Designing a minibinder for a bacterial polyphosphate kinase 2 domain

The target is a bacterial protein containing a domain related to polyphosphate kinase 2. Its site comprises the edges of exposed β-strands and the helices around them, and the binder is a 68-residue miniprotein. Every structure and binding outcome here comes from computer prediction, and none from measurement.

Target sequence: MAGETVIFDRSWYNRAGVERVMGFCTEDQTQRFLEVCPLFEKEVADSGIILIKFWMEVGKKEQERRFEARIDDPLRQWKLSPMDVESWTRWYDYSRARDAMLAATDTEYAPWYIVRSDNKKRARLNCIAHLLSLIPYKKVRRDKVELPKRSDKGKYDDQATLEGRKFVPEKY

Starting binder: MIKLFRSKDGKLVFIIVIESQNGSEDDLEELKELAKAFVKALKKVFGELDESVPVKTYSDPKKLIFDD

Predicted structure:
């Protein structure tokens, strides 16, 4: 069977987060979820499925910076939803929900991995590296391949010929 | 967001959960880009992903172990 990809339009963790904080479910429903979730995840792990959980942790000051950048950018203001505003105003409610979720569901058979995510590019690379470190896969030994020597035939100052051309600004 | 990945021989099945505090639309888009990067990385390691395999969508956590 070829690789199987399943995408959930929402994770099962919404009941521990946004639904709890915003009151879209009752506290009894949240508590039942927190009790059932680790049992469900144990069944997943016991069936031989590898369950890997990442929490992308953006700091309070970085969240503020991202919202301010969107408010100040007329091309991006349309992206600020009422729910975005609630995630800003209810920072500690969301932090408490995160803490309860981690306390209930961070298990040895289905652990959470916290990813510092203030820098999006570094977070992405760190997540990928960690994912690959957790996956049992056959490492293929490679014979060393040395680069062949470049030909010196026709050698010239190949960088000087670029002077005067239009270069893309190196803003990053 | 949750992605399942199974190798071509069917022996490895992954569920990858990626969560964050629900922030901006930009944060949601970054999670989608990260999920794409995971699939690409797994494809390189296993050489086995076939884009013709159907993508399943679930909205009920209790149905995660395939709708038996």

In the starting model, the binder's second strand pairs with the target's backbone from Ile50 to Met56, while its helix rests against target Cys127, Ile128 and Leu131. Each design is compared with the reference, the best one so far. Changes are always in the binder.

What does Glu19→Arg do to predicted binding? Weakens. In the reference, this second-strand glutamate hydrogen-bonds to target Ser11 and lies against Tyr13, Trp55 and Trp112. With arginine, the binder cannot be placed reliably. The longer, positive side chain may not fit this aromatic pocket.

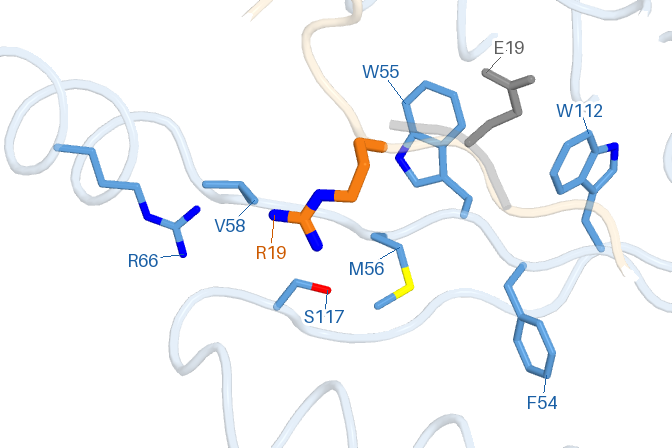
Glu19→Arg near target Phe54, Trp55 and Trp112, with the old side chain gray, the new one orange and target residues blue. Here and below, any dashes link polar atoms that lie close in one sampled model; some don't hold up in repeat predictions, and the text doesn't count them.

Do Leu4→Phe, Glu19→Asp and Glu25→His together improve or worsen binding? They are predicted to worsen it. Leu4, on the first strand, touches target Val6, while Glu25, in the helix, only grazes target Arg70, Lys79 and Asp84. The model finds no dependable arrangement. Aspartate may be too short to reach target Ser11, but any of the three changes could be responsible.

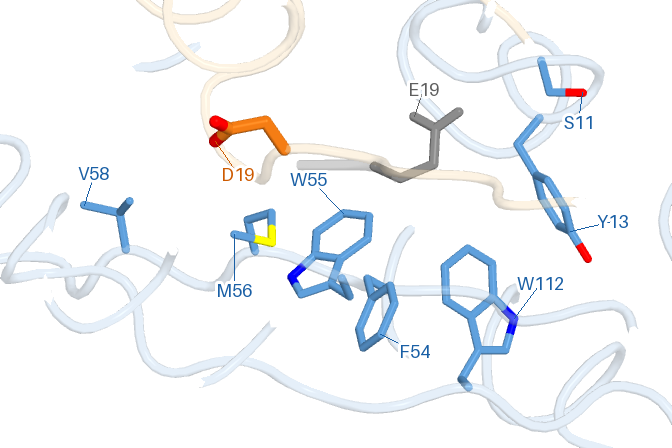
Glu19→Asp beside target Ser11, Tyr13 and Trp55.

If Ser20→Phe were built, would it beat the reference? Probably not, as they are predicted to be even. The serine, in the loop after the second strand, brushes target Trp55 and Met56. Phenylalanine settles against Met56, but the added hydrophobic contact brings no evident benefit.

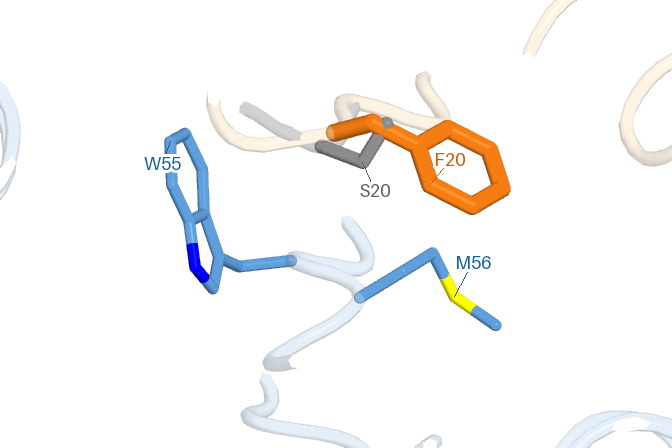
Ser20→Phe next to target Trp55 and Met56.

Do Leu4→Thr, Val13→Phe and Asp26→Lys send predicted binding up, down or neither? Neither. Thr4 keeps its contact with target Val6 and adds a hydrogen bond to its backbone. Phe13, just before the second strand, meets target Ile49 as valine does. In the helix, Lys26 trades a salt bridge with target Arg76 for contact with Arg70. Gains and losses may cancel.

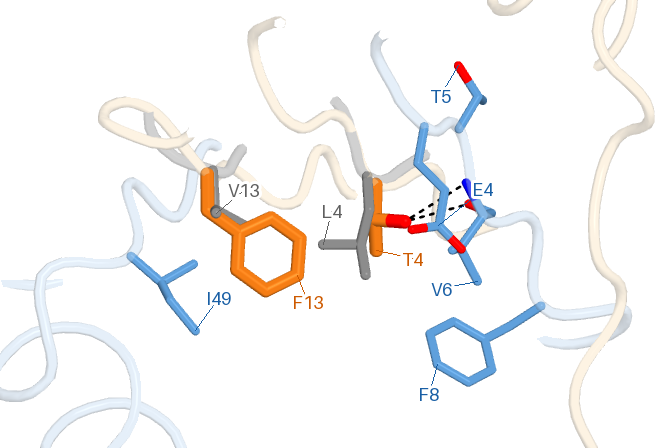
Leu4→Thr and Val13→Phe with target Val6, Phe8 and Ile49.

With Val13→Pro and Val17→Ala, is binding tightened or loosened? Tightened, by the look of the prediction. Pro13 keeps the backbone bond to target Ile50 and now touches Gly3 and Glu4. Ala17 gives up valine's contacts with target Trp12, Tyr13 and Trp112 but stays paired with Ile52 and Phe54. Nearby, binder Ile18 gains a backbone bond to target Arg10.

Proline may stiffen the entry to the strand, and alanine may leave the target more room, though their effects cannot be separated. Both carry forward into the new reference.

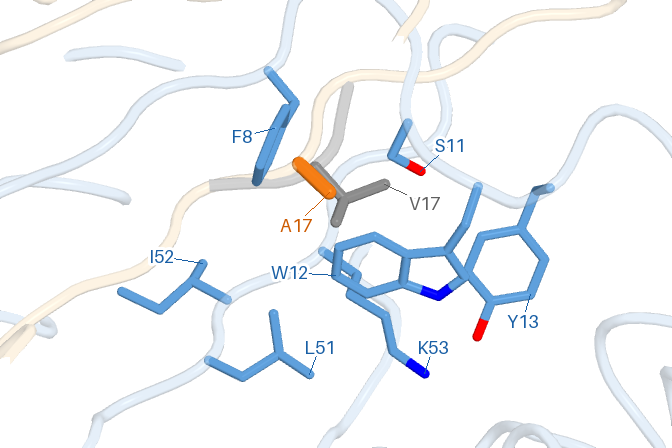
Val17→Ala among target Phe8, Trp12, Tyr13 and Lys53.

How would you sum up the predicted effect of Phe14→Tyr, Ala17→Val and Val45→Leu? A steep decline. In the reference, Phe14 on the second strand nestles among target Thr5, Ile50, Ile135 and Pro136, Ala17 pairs with the target's backbone, and helical Val45 touches target Leu132. No credible complex emerges. All three side chains grow, so crowding is plausible, but the culprit is unknown.

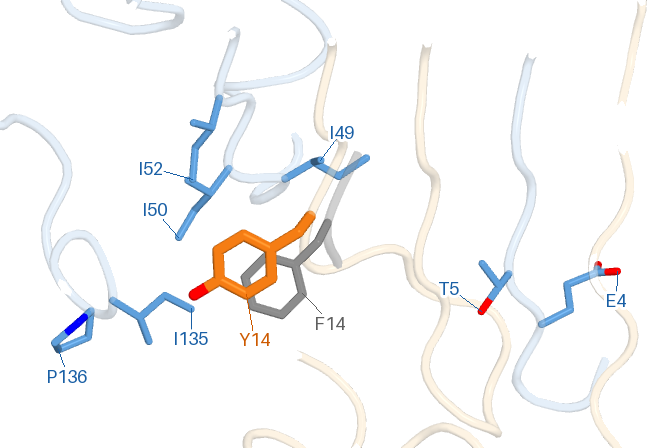
Phe14→Tyr amid target Thr5, Ile50, Ile135 and Pro136.

Can you tell whether Ile18→Leu, Gln21→Lys and Phe38→Met help or hurt? They help, according to the model. On the second strand, Leu18 shifts its contact from target Met56 to Ile7 and Phe54. In the helix, Met38 lets go of target Ile7 and Cys127 but retains Phe54, Ile128 and Leu131, so the two may share this hydrophobic surface more comfortably.

In the loop, Gln21 touches target Tyr94 and bonds to the backbone of Ser87. Lys21 instead stretches along target Trp55, Trp91 and Tyr94, forming a salt bridge with Glu57 and a hydrogen bond to Ser95, despite positive Arg98 nearby. The credit belongs to the set, and all three changes join the reference.

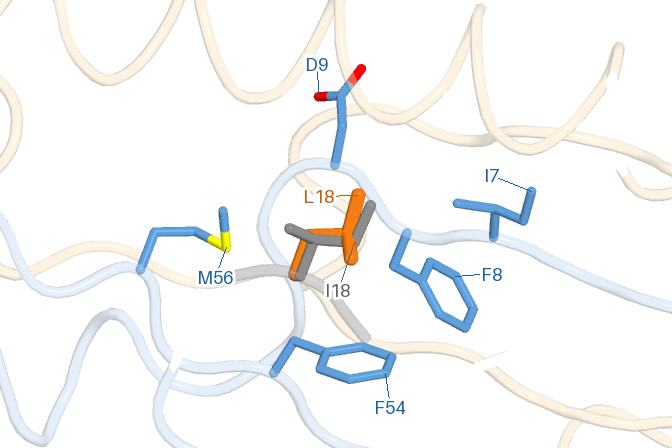
Ile18→Leu beside target Ile7, Phe54 and Met56.

Would a binder with Glu19→Gln outdo the reference? Probably not, since the prediction is a tie. Glutamine keeps the aromatic contacts and the hydrogen bond to target Ser11, adds one to Asn14, and loses touch with Arg10. Alongside the arginine and aspartate designs, this suggests that length and hydrogen bonding matter more here than negative charge.

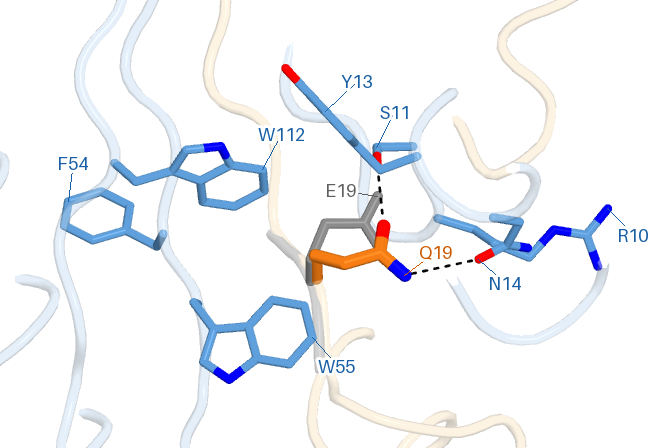
Glu19→Gln with target Ser11, Tyr13, Asn14 and Trp55.

Up, down or flat: where do Asp26→Tyr and Val55→Ser take predicted binding? Far down. In this reference, Asp26 forms salt bridges with target Arg66, Arg76 and Lys120, and Val55 on the third strand touches target Thr5. The variant has no trustworthy placement. Tyrosine removes a complementary charge, and serine favors strands less than valine does. Either could matter, although an earlier design tolerated Lys26.

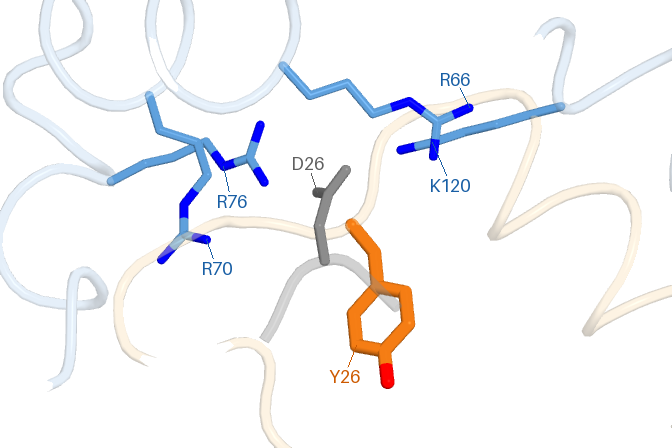
Asp26→Tyr, laid onto the earlier design's pose, near target Arg66, Arg70, Arg76 and Lys120.

Does Phe14→His tighten or loosen the modelled grip? Seemingly neither. Histidine keeps the backbone bond to target Val6 and the contact with Ile50, but loses Glu4, Thr5, Ile135 and Pro136. Phenylalanine's wider reach appears dispensable.

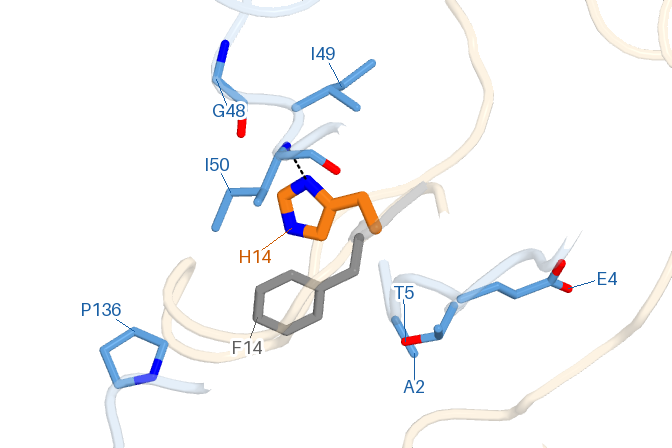
Phe14→His near target Thr5, Ile50 and Pro136.

What is the predicted consequence of Leu49→Lys? None. The leucine, at the end of the helix, touches target Tyr137, whereas lysine finds no lasting partner. That peripheral contact seems to count for little.

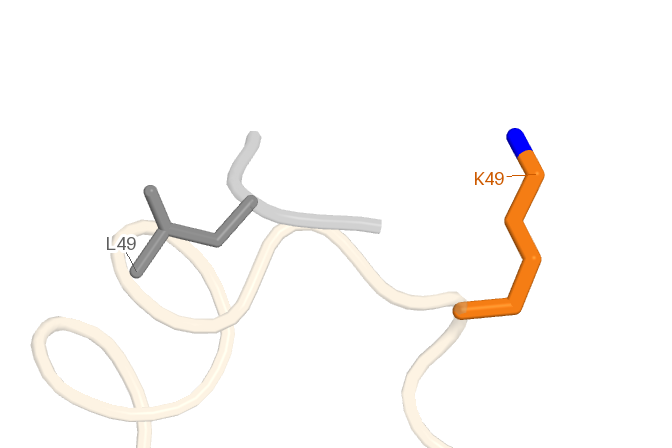
Leu49→Lys, with the old binder laid onto the new pose and no target residue close enough to draw.

Is binding better or worse with Asp60→Gly? Better, the model predicts. The aspartate, just past the third strand, hydrogen-bonds to target Asn14. Glycine instead makes a backbone bond with target Asp9, and binder Ser59, Pro61 and Lys62 gain contacts with target Asp9, Asn14 and Phe8, respectively. A few contacts elsewhere disappear.

Glycine's flexibility may let the strand pairing run further, and removing a negative charge near target Asp9 could also help. This design becomes the reference.

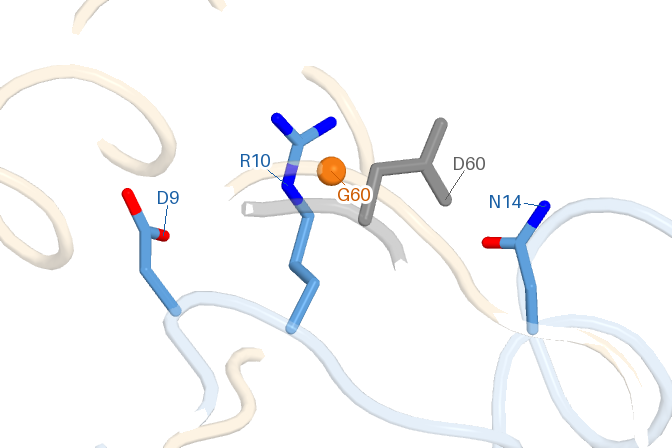
Asp60→Gly beside target Asp9, Arg10 and Asn14.

Assuming Ser52→Asn were made, would it bind more strongly? Probably not, as the two come out level in the model. Neither side chain at this loop position holds steady contact with the target, so one small polar residue seems as good as the other.

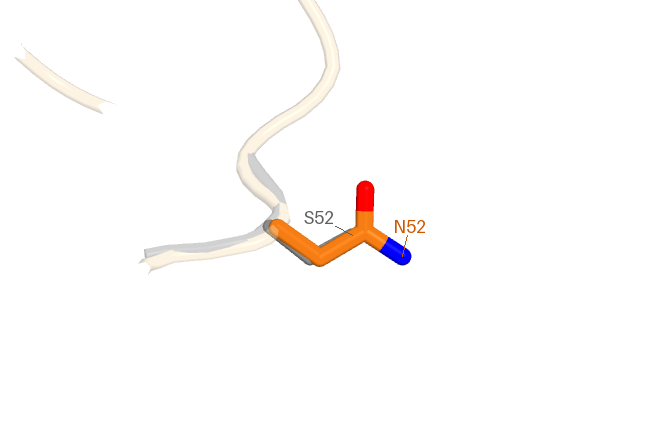
Ser52→Asn, with no target residue near enough to show.

With Met1→Ser and Ile65→Val, is predicted binding up, down or flat? Flat. The terminal methionine only skims target Lys139 and Val140, and serine makes no regular contact. Neither does isoleucine or valine at position 65 in the binder's tail, so there is little to lose.

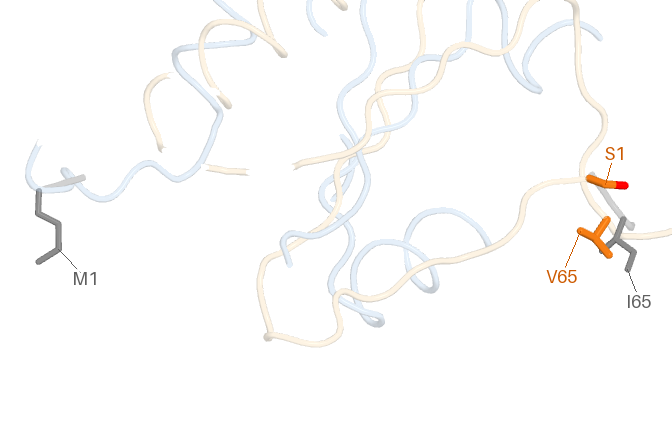
Met1→Ser and Ile65→Val, with the old binder laid onto the new pose and no target residue within drawing range.

Does Val53→Ile make the complex tighter or looser? Apparently neither, in the prediction. Both residues, in the loop before the third strand, lean on target Glu4, and the extra carbon finds no new partner.

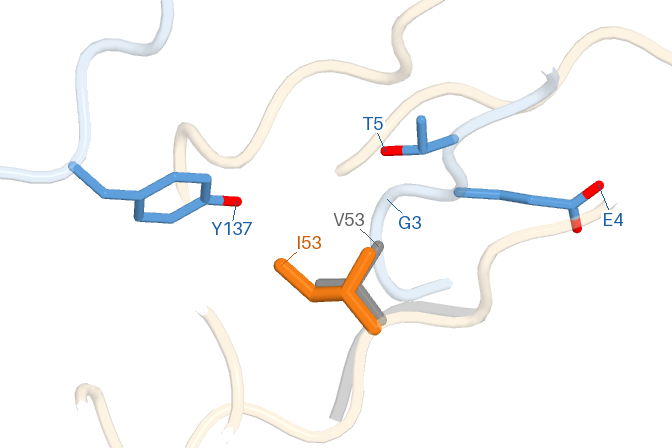
Val53→Ile near target Gly3, Glu4 and Thr5.

What verdict describes the predicted effect of Val55→Tyr? Decline. Tyrosine touches target Thr5 just as valine does, and the binder's helix even gains contacts, so the contacts do not explain the loss. Valine's compact, branched shape may suit this strand better, which would also fit the serine design.

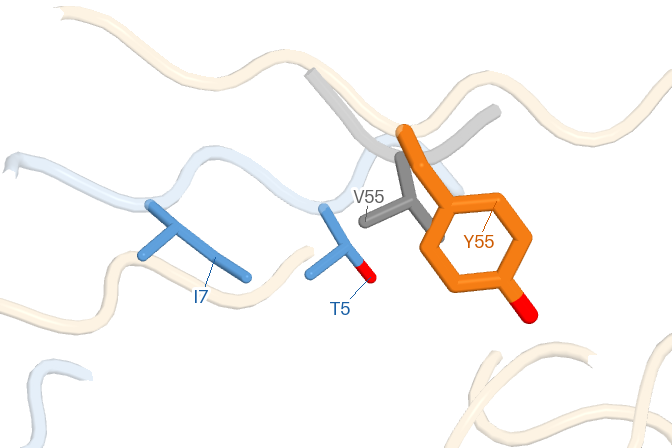
Val55→Tyr next to target Thr5 and Ile7.

Does Lys3→Arg improve or worsen binding? Neither; the prediction looks neutral. This first-strand lysine hardly reaches target Tyr137 and Lys138, and arginine keeps the charge without forming a stable contact.

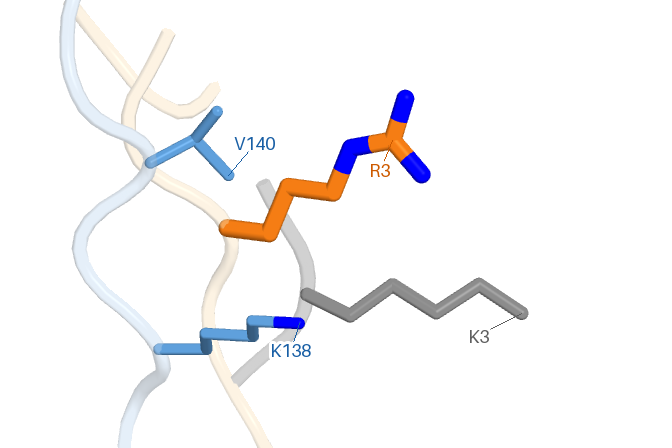
Lys3→Arg near target Lys138 and Val140.

The best design overall carries Val13→Pro, Val17→Ala, Ile18→Leu, Gln21→Lys, Phe38→Met and Asp60→Gly. It is predicted to bind far better than the starting design, with a confidently modelled interface.

Final binder: MIKLFRSKDGKLPFIIALESKNGSEDDLEELKELAKAMVKALKKVFGELDESVPVKTYSGPKKLIFDD

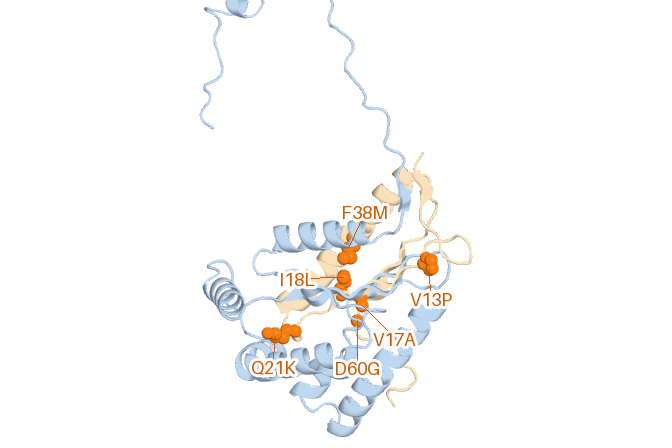
The final complex, with the target pale blue, the binder pale orange and side chains that differ from the start shown as orange spheres.

For this target, the predictions favor backbone pairing above all. Binder residues 13 to 19 run between the target's Glu4–Arg10 and Ile50–Met56 segments, while residues 54 to 60 follow target Thr5–Asp9. The favored design has proline at 13, a small side chain at 17, valine at 55 and glycine at 60. Hydrophobic Ile16, Leu18, Leu34 and Met38 cover the surface around target Phe54, Ile128 and Leu131.

Among the binder's polar positions, the predictions favor glutamate or glutamine at 19 and a lysine at 21 that reaches target Glu57, with Glu30 facing target Arg124. Of the changes carried forward, only Gly60 is tested alone. The predictions argue against arginine at 19 and tyrosine at 55 and, less certainly, against shortening 19, enlarging 14, 17 and 45 together, or combining Tyr26 with Ser55. The changes tried at the binder's ends and at positions 49, 52 and 53 make little predicted difference.